The binder covers a patch of Prochlorococcus dihydroneopterin aldolase where strands bearing a tryptophan and an aspartate lie beside a helix bearing a tyrosine, a glutamine and lysines. It is a 63-residue minibinder that meets this surface with two helices. All structures and binding outcomes here come from computation, not measurement.

Target sequence: MNYFLNSNAIHIKDINLWAHVGVLESERINGQDFVLDISFWLDLDESSKLDRLDKSIDYCEAIKAVQKLSYEIKCLTIEYFSDQILNLLESLYGQVPICILLKKCSPPIKGFTGSVLIEKKRNFSSLNN

Starting binder sequence: NSIDDEIYDLAFDALMILGRIKKALNELIEENPDDGDLVDFYREAIEELDEIEAILMRIENAV

A model of the two together, with the target as the first chain:
Amino acid sequence: MNYFLNSNAIHIKDINLWAHVGVLESERINGQDFVLDISFWLDLDESSKLDRLDKSIDYCEAIKAVQKLSYEIKCLTIEYFSDQILNLLESLYGQVPICILLKKCSPPIKGFTGSVLIEKKRNFSSLNN
Amino acid sequence: NSIDDEIYDLAFDALMILGRIKKALNELIEENPDDGDLVDFYREAIEELDEIEAILMRIENAV
Repeated sequence: MNYFLNSNAIHIKDINLWAHVGVLESERINGQDFVLDISFWLDLDESSKLDRLDKSIDYCEAIKAVQKLSYEIKCLTIEYFSDQILNLLESLYGQVPICILLKKCSPPIKGFTGSVLIEKKRNFSSLNN
Repeated sequence: NSIDDEIYDLAFDALMILGRIKKALNELIEENPDDGDLVDFYREAIEELDEIEAILMRIENAV
């Protein structure tokens, strides 16, 4: 049932993004703050034992790549934005299990002071969710 | 490497601040659409911020 053979993870938290994403034209013109968390599930044992960078995720590269994508993208939905982030991460690191949490920090909804967050997962084995 | 990463972080932080300023100026324009002098002034400021943005993006891409 659970097919994770080596389920060690790297979690990158609180990546600040500026992005022109939203169904309102003002959101796409002005942009707004997002916060992104990325989680990768990898075989980390070889990297830890041998102190080798080529056997682990270069999280600095991931952060810079996502920040550049976020500044350049213009789209309607956080669903599409989150898919583009996942596509980018897969292009950098292959089809490893990835989870992202993408938060629109201050959505322009009158009277609402909270945030909106989407959780997206890719490349996990076929499990009962 | 370490210095290039610091330069990148500073440039990206500046781009975030610049985005917030442009957003605020556009919102002030939307709140005062009939004040032509105010609108012209804010639009000129946004154009200058766009030039700064281009400089910051060049710095970011160089490192």

At the start, the binder's first helix reaches from Lys64 and Gln67 of the target across to Trp18, Asp33 and Asn30, while its second helix meets target Tyr71 and Lys68. Each variant is made from, and compared with, the best design so far, called the working design.

Q: Binder Gly19, in the first helix, only grazes target Trp18 and Asn30. Is changing glycine 19 to serine positive, negative or null for predicted affinity?

A: Positive, most likely, and the variant becomes the working design. Ser19 rests against Trp18 and hydrogen-bonds to target Tyr71, so its small polar side chain probably fills a gap between the rings. Binder Phe12 and Lys23 also gain contact with target Asn16 and Trp18 respectively, while binder Tyr8 loses its hydrogen bond to the backbone of target Lys64.

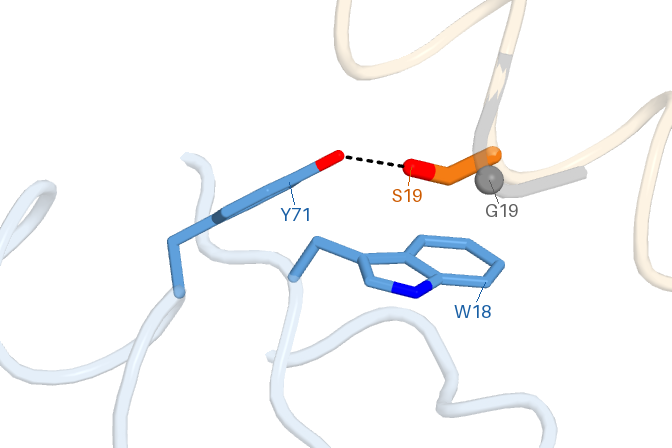
Glycine 19 to serine, with the old residue in gray, the new side chain in orange, and target Trp18 and Tyr71 in blue. Dashes in these pictures mark polar contacts in a single prediction; the discussion ignores those that don't recur across predictions.

Q: Val63, at the binder's tail, just brushes target Lys64. What is the expected binding outcome of changing valine 63 to leucine?

A: Likely impaired, so valine stays. The longer leucine finds no lasting hold on the target, and the contacts offer no clear reason for the decline.

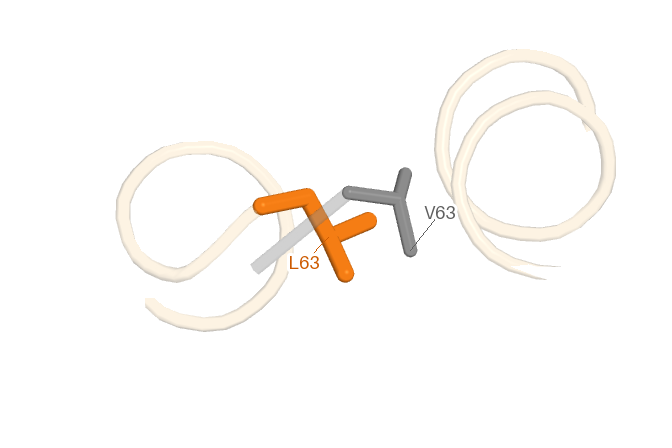
Valine 63 to leucine, with no target residue near enough to draw.

Q: Binder Glu53, in the second helix, lies against target Tyr71 and hydrogen-bonds to it. Would changing glutamate 53 to phenylalanine alter predicted binding?

A: Yes, it is predicted to be far weaker, and glutamate stays. The variant cannot be placed on the target with confidence. Phenylalanine cannot replace the carboxylate's hydrogen bond, and its bulky ring may also crowd Tyr71.

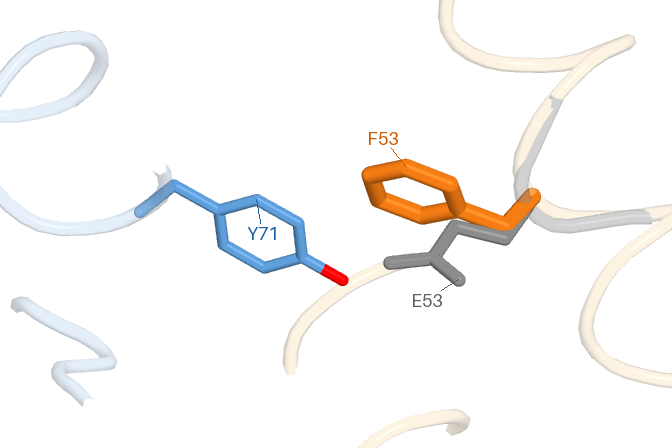
Glutamate 53 to phenylalanine, overlaid on the earlier design's pose beside target Tyr71.

Q: Binder Met16, in the first helix, sits against target Leu17 and Trp18. Is the methionine 16 to leucine variant predicted to be the better binder?

A: Yes, predicted better, and leucine is carried forward. Leu16 touches target Asn16 and Trp18, while binder Phe12 gives up its contact with Asn16. Leucine is hydrophobic like methionine but less flexible, so it may settle against the tryptophan at less cost.

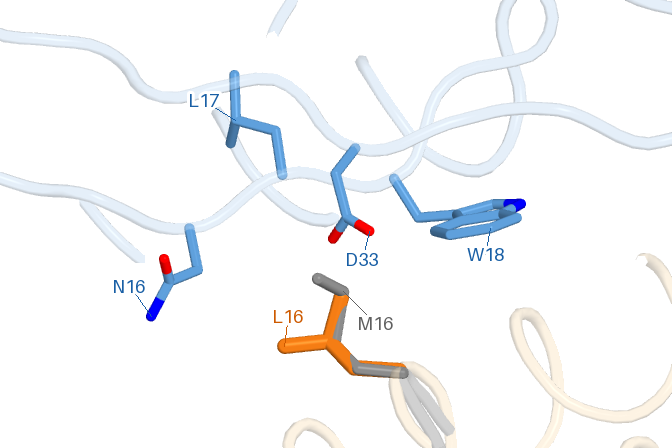
Methionine 16 to leucine, with target Asn16, Leu17, Trp18 and Asp33.

Q: Binder Glu53 still touches and hydrogen-bonds to target Tyr71. Is the glutamate 53 to asparagine variant expected to be a stronger binder?

A: No, it is expected to be weaker, and it is set aside. Asn53 makes no stable target contact, and the hydrogen bond from binder Ser19 to Tyr71 disappears too. Asparagine is polar, but it is uncharged and probably too short to reach the tyrosine.

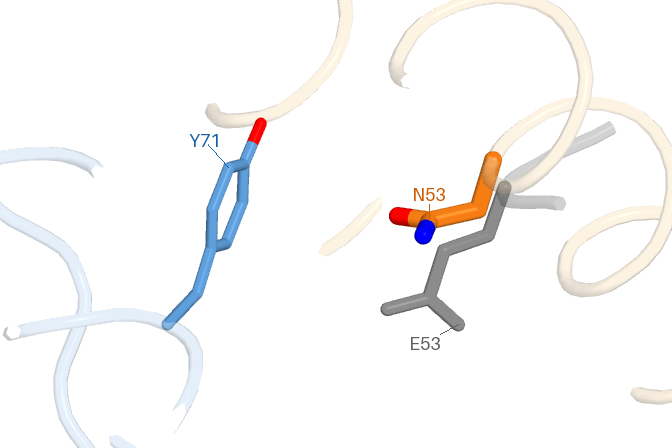
Glutamate 53 to asparagine, with target Tyr71.

Q: In the binder's first helix, Asp5 touches target Cys60 and forms a salt bridge with target Lys64; in its second, Met57 skims target Tyr71. Taken together, are aspartate 5 to asparagine and methionine 57 to leucine positive, negative or null for predicted affinity?

A: Positive, most likely, and both enter the working design. Asn5 hydrogen-bonds to Lys64, without the salt bridge or the Cys60 contact, and Leu57 presses against Tyr71. Firmer hydrophobic packing may contribute, but neither replacement is tested alone, so neither can take the credit.

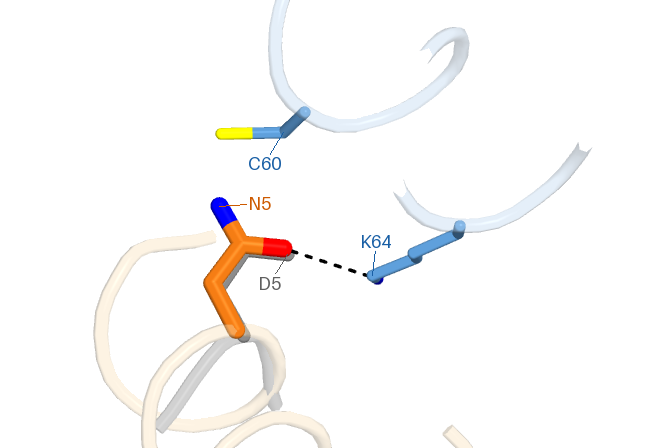
Aspartate 5 to asparagine, with target Cys60 and Lys64.

Q: Binder Arg58, in the second helix, has no lasting contact with the target. What binding outcome is expected from changing arginine 58 to glutamate?

A: Likely impaired relative to the working design, which keeps arginine. Glu58 does not engage the target either, yet binder Ser19 loses its hydrogen bond to target Tyr71. The charge reversal may act indirectly, by shifting how the helices sit.

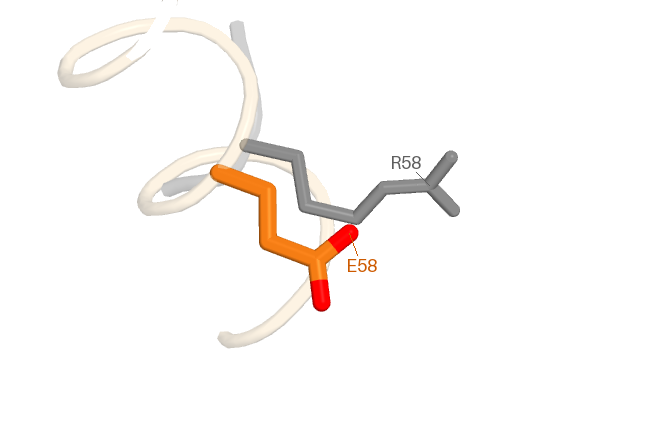
Arginine 58 to glutamate, with no target residue within drawing range.

Q: Binder Ala14 in the first helix, Asn32 in a loop and Glu60 in the second helix all lack stable target contacts. Would changing alanine 14 to glycine, asparagine 32 to tyrosine and glutamate 60 to threonine make the design bind any differently?

A: Yes, it is predicted to bind more strongly, and all three replacements are kept. Thr60 makes a backbone hydrogen bond with target Lys68, while Gly14 and Tyr32 stay off the target. The new bond may help anchor the second helix, though the replacements' separate effects are unknown.

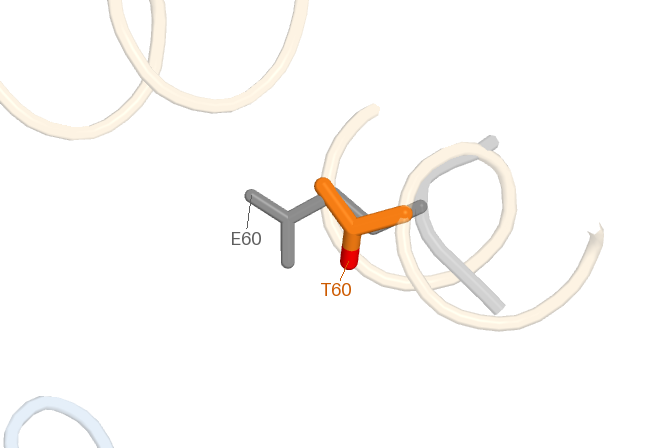
Glutamate 60 to threonine, drawn without target residues.

Q: Binder Glu47, in the second helix, has no regular partner on the target. Is the glutamate 47 to alanine variant predicted to be the better binder?

A: No, predicted comparable, so the working design stands. Ala47 has no partner either, suggesting that this charge matters little to the interface.

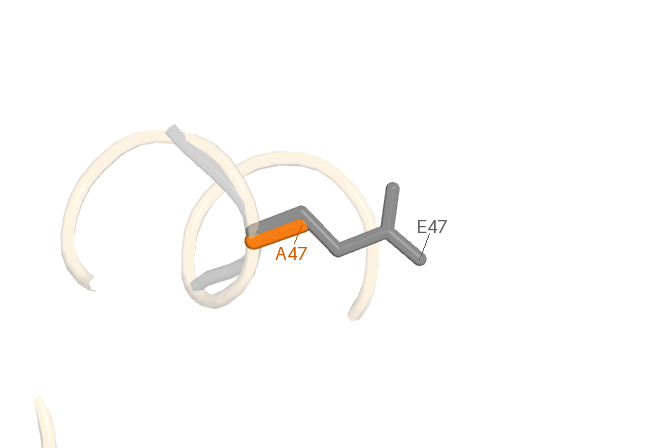
Glutamate 47 to alanine, with no target residue close enough to show.

Q: Binder Ile17 and Ile21, in the first helix, make no sustained target contact. Does changing isoleucine 17 to alanine and isoleucine 21 to serine give a stronger binder in the predictions?

A: No, it is predicted to bind about as well, and neither replacement is kept. The smaller side chains also stay clear of the target, which may be why the lost bulk is tolerated.

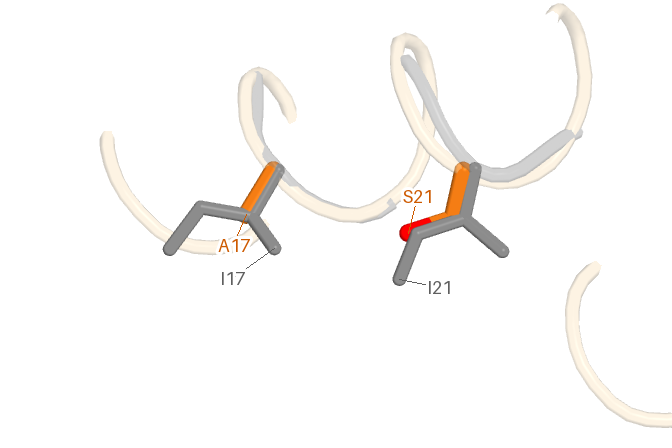
Isoleucine 17 to alanine and isoleucine 21 to serine, with no target residue in range.

Q: Binder Tyr8, in the first helix, leans on target Lys64 and hydrogen-bonds to target Gln67, while binder Glu53 holds target Tyr71. Together, are tyrosine 8 to valine and glutamate 53 to proline positive, negative or null for predicted affinity?

A: Strongly negative, most likely, and both are dropped. No reliable bound arrangement emerges. Valine lacks tyrosine's reach and hydroxyl, and proline removes the carboxylate and may kink the second helix. Either could be responsible, although the other replacements of Glu53 suggest that its loss contributes.

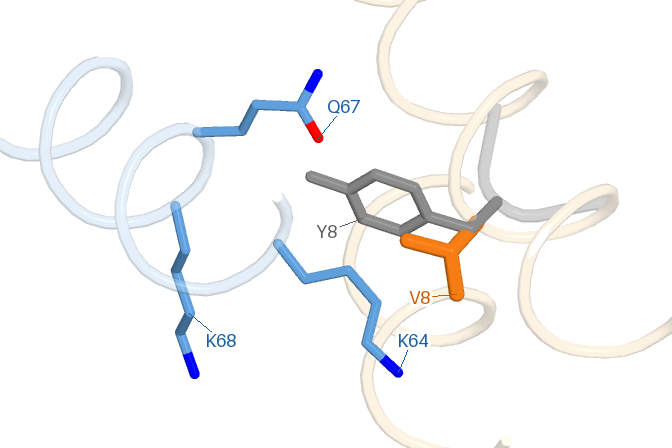
Tyrosine 8 to valine, with target Lys64, Gln67 and Lys68.

Q: Asn1, at the binder's amino terminus, has no steady hold on the target. What is the expected binding outcome of changing asparagine 1 to serine?

A: Likely comparable, so asparagine remains. Ser1 is equally unengaged, as seems reasonable for a small polar exchange at the chain's end.

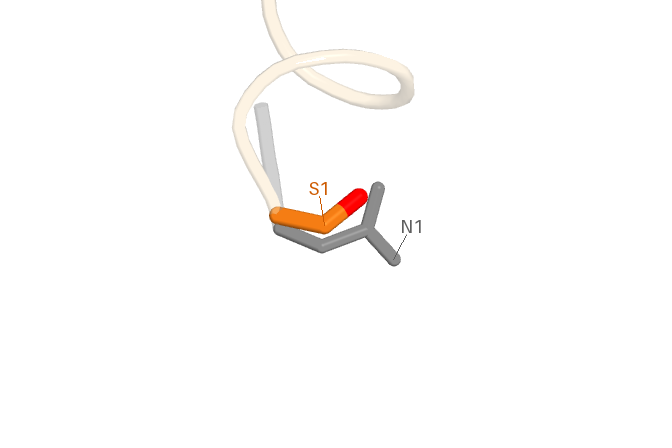
Asparagine 1 to serine, with no target residue near enough to appear.

Q: Binder Ile52 neighbors Glu53 in the second helix but makes no persistent target contact. Would changing isoleucine 52 to valine alter predicted binding?

A: No, essentially not, and isoleucine stays. Val52 also remains off the target, and trimming one carbon probably disturbs the binder little.

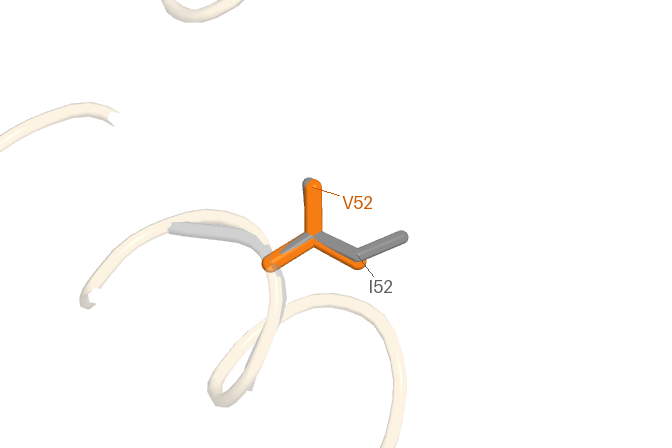
Isoleucine 52 to valine, with no target residue close enough to draw.

Q: Neither binder Asp9, in the first helix, nor Ile55, in the second, consistently touches the target. Is the variant with aspartate 9 to alanine and isoleucine 55 to valine predicted to be the better binder?

A: No, predicted comparable, and it is not adopted. Neither new residue engages the target. Binder Tyr8 and Phe12 gain packing against target Gln67 and Tyr71 respectively, so added contacts need not improve a prediction.

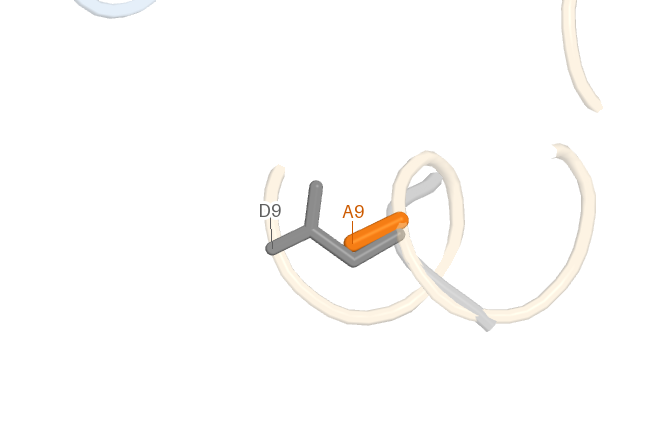
Aspartate 9 to alanine in the paired variant, with no target residue in range.

Q: Binder Asp9 still lacks a stable target partner. Is aspartate 9 to alanine, on its own, expected to give a stronger binder?

A: No, it is expected to bind about as well, and aspartate stays. Ala9 again makes no lasting contact. This suggests that the preceding pair does not conceal a gain cancelled by a loss.

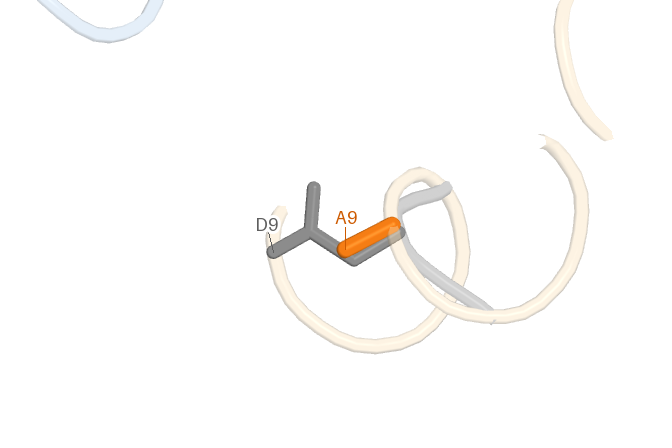
Aspartate 9 to alanine alone, with no target residue in range.

Q: Along the binder's first helix, Asn5 hydrogen-bonds to target Lys64, Leu15 rests on target Tyr71, and Glu27 has no stable target contact. Together, are asparagine 5 to glutamate, leucine 15 to phenylalanine and glutamate 27 to aspartate positive, negative or null for predicted affinity?

A: Strongly negative, most likely, and none is kept. The variant's position on the target is too uncertain to assign contacts. A phenylalanine crowding Tyr71 is one plausible cause, but the other replacements cannot be ruled out.

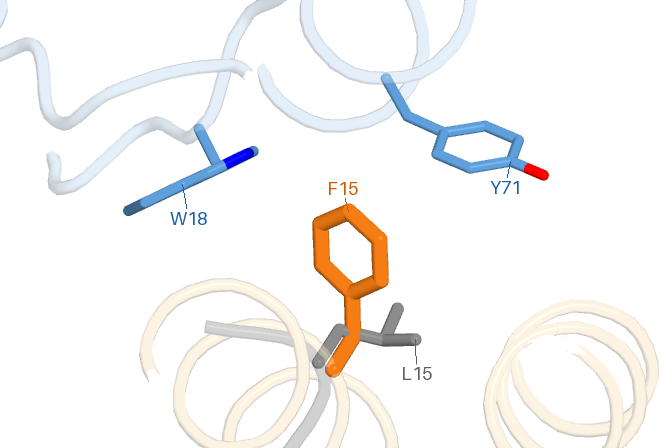
Leucine 15 to phenylalanine, with target Trp18 and Tyr71.

The best design overall carries Asn5, Gly14, Leu16, Ser19, Tyr32, Leu57 and Thr60, and is predicted to bind far better than the starting design, with a confidently modelled interface.

Final binder sequence: NSIDNEIYDLAFDGLLILSRIKKALNELIEEYPDDGDLVDFYREAIEELDEIEAILLRITNAV

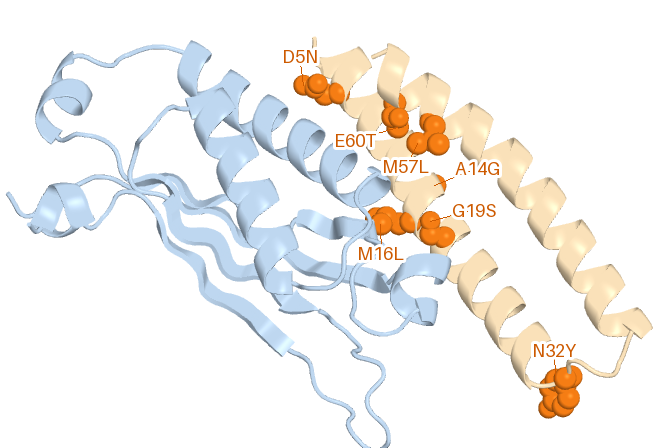
The whole final complex, with the target in pale blue, the binder in pale orange, and side chains that differ from the start as orange spheres.

The predictions favor a binder that fits closely around target Trp18 and Tyr71. On the binder, that means a small hydroxyl side chain at 19 to link those rings, leucine at 16 against Trp18, leucines at 15 and 57 against Tyr71, and glutamate at 53 to hydrogen-bond to that tyrosine. The binder's long, basic Arg20 and Lys23 also flank Trp18 and reach target Asp33 and Asn30 respectively, though neither is varied.

Along the target's helix, the favored design offers a hydrogen-bonding Asn5 to Lys64, aromatic Tyr8 and Phe12 to Gln67, and a backbone hydrogen bond at Thr60 to Lys68, although none of these binder positions is tested singly. The predictions disfavor a shorter or aromatic residue at binder position 53, glutamate at 58 and leucine at 63, as well as the combinations containing Val8 with Pro53, or Phe15. Trimming side chains away from the interface generally brings no predicted gain.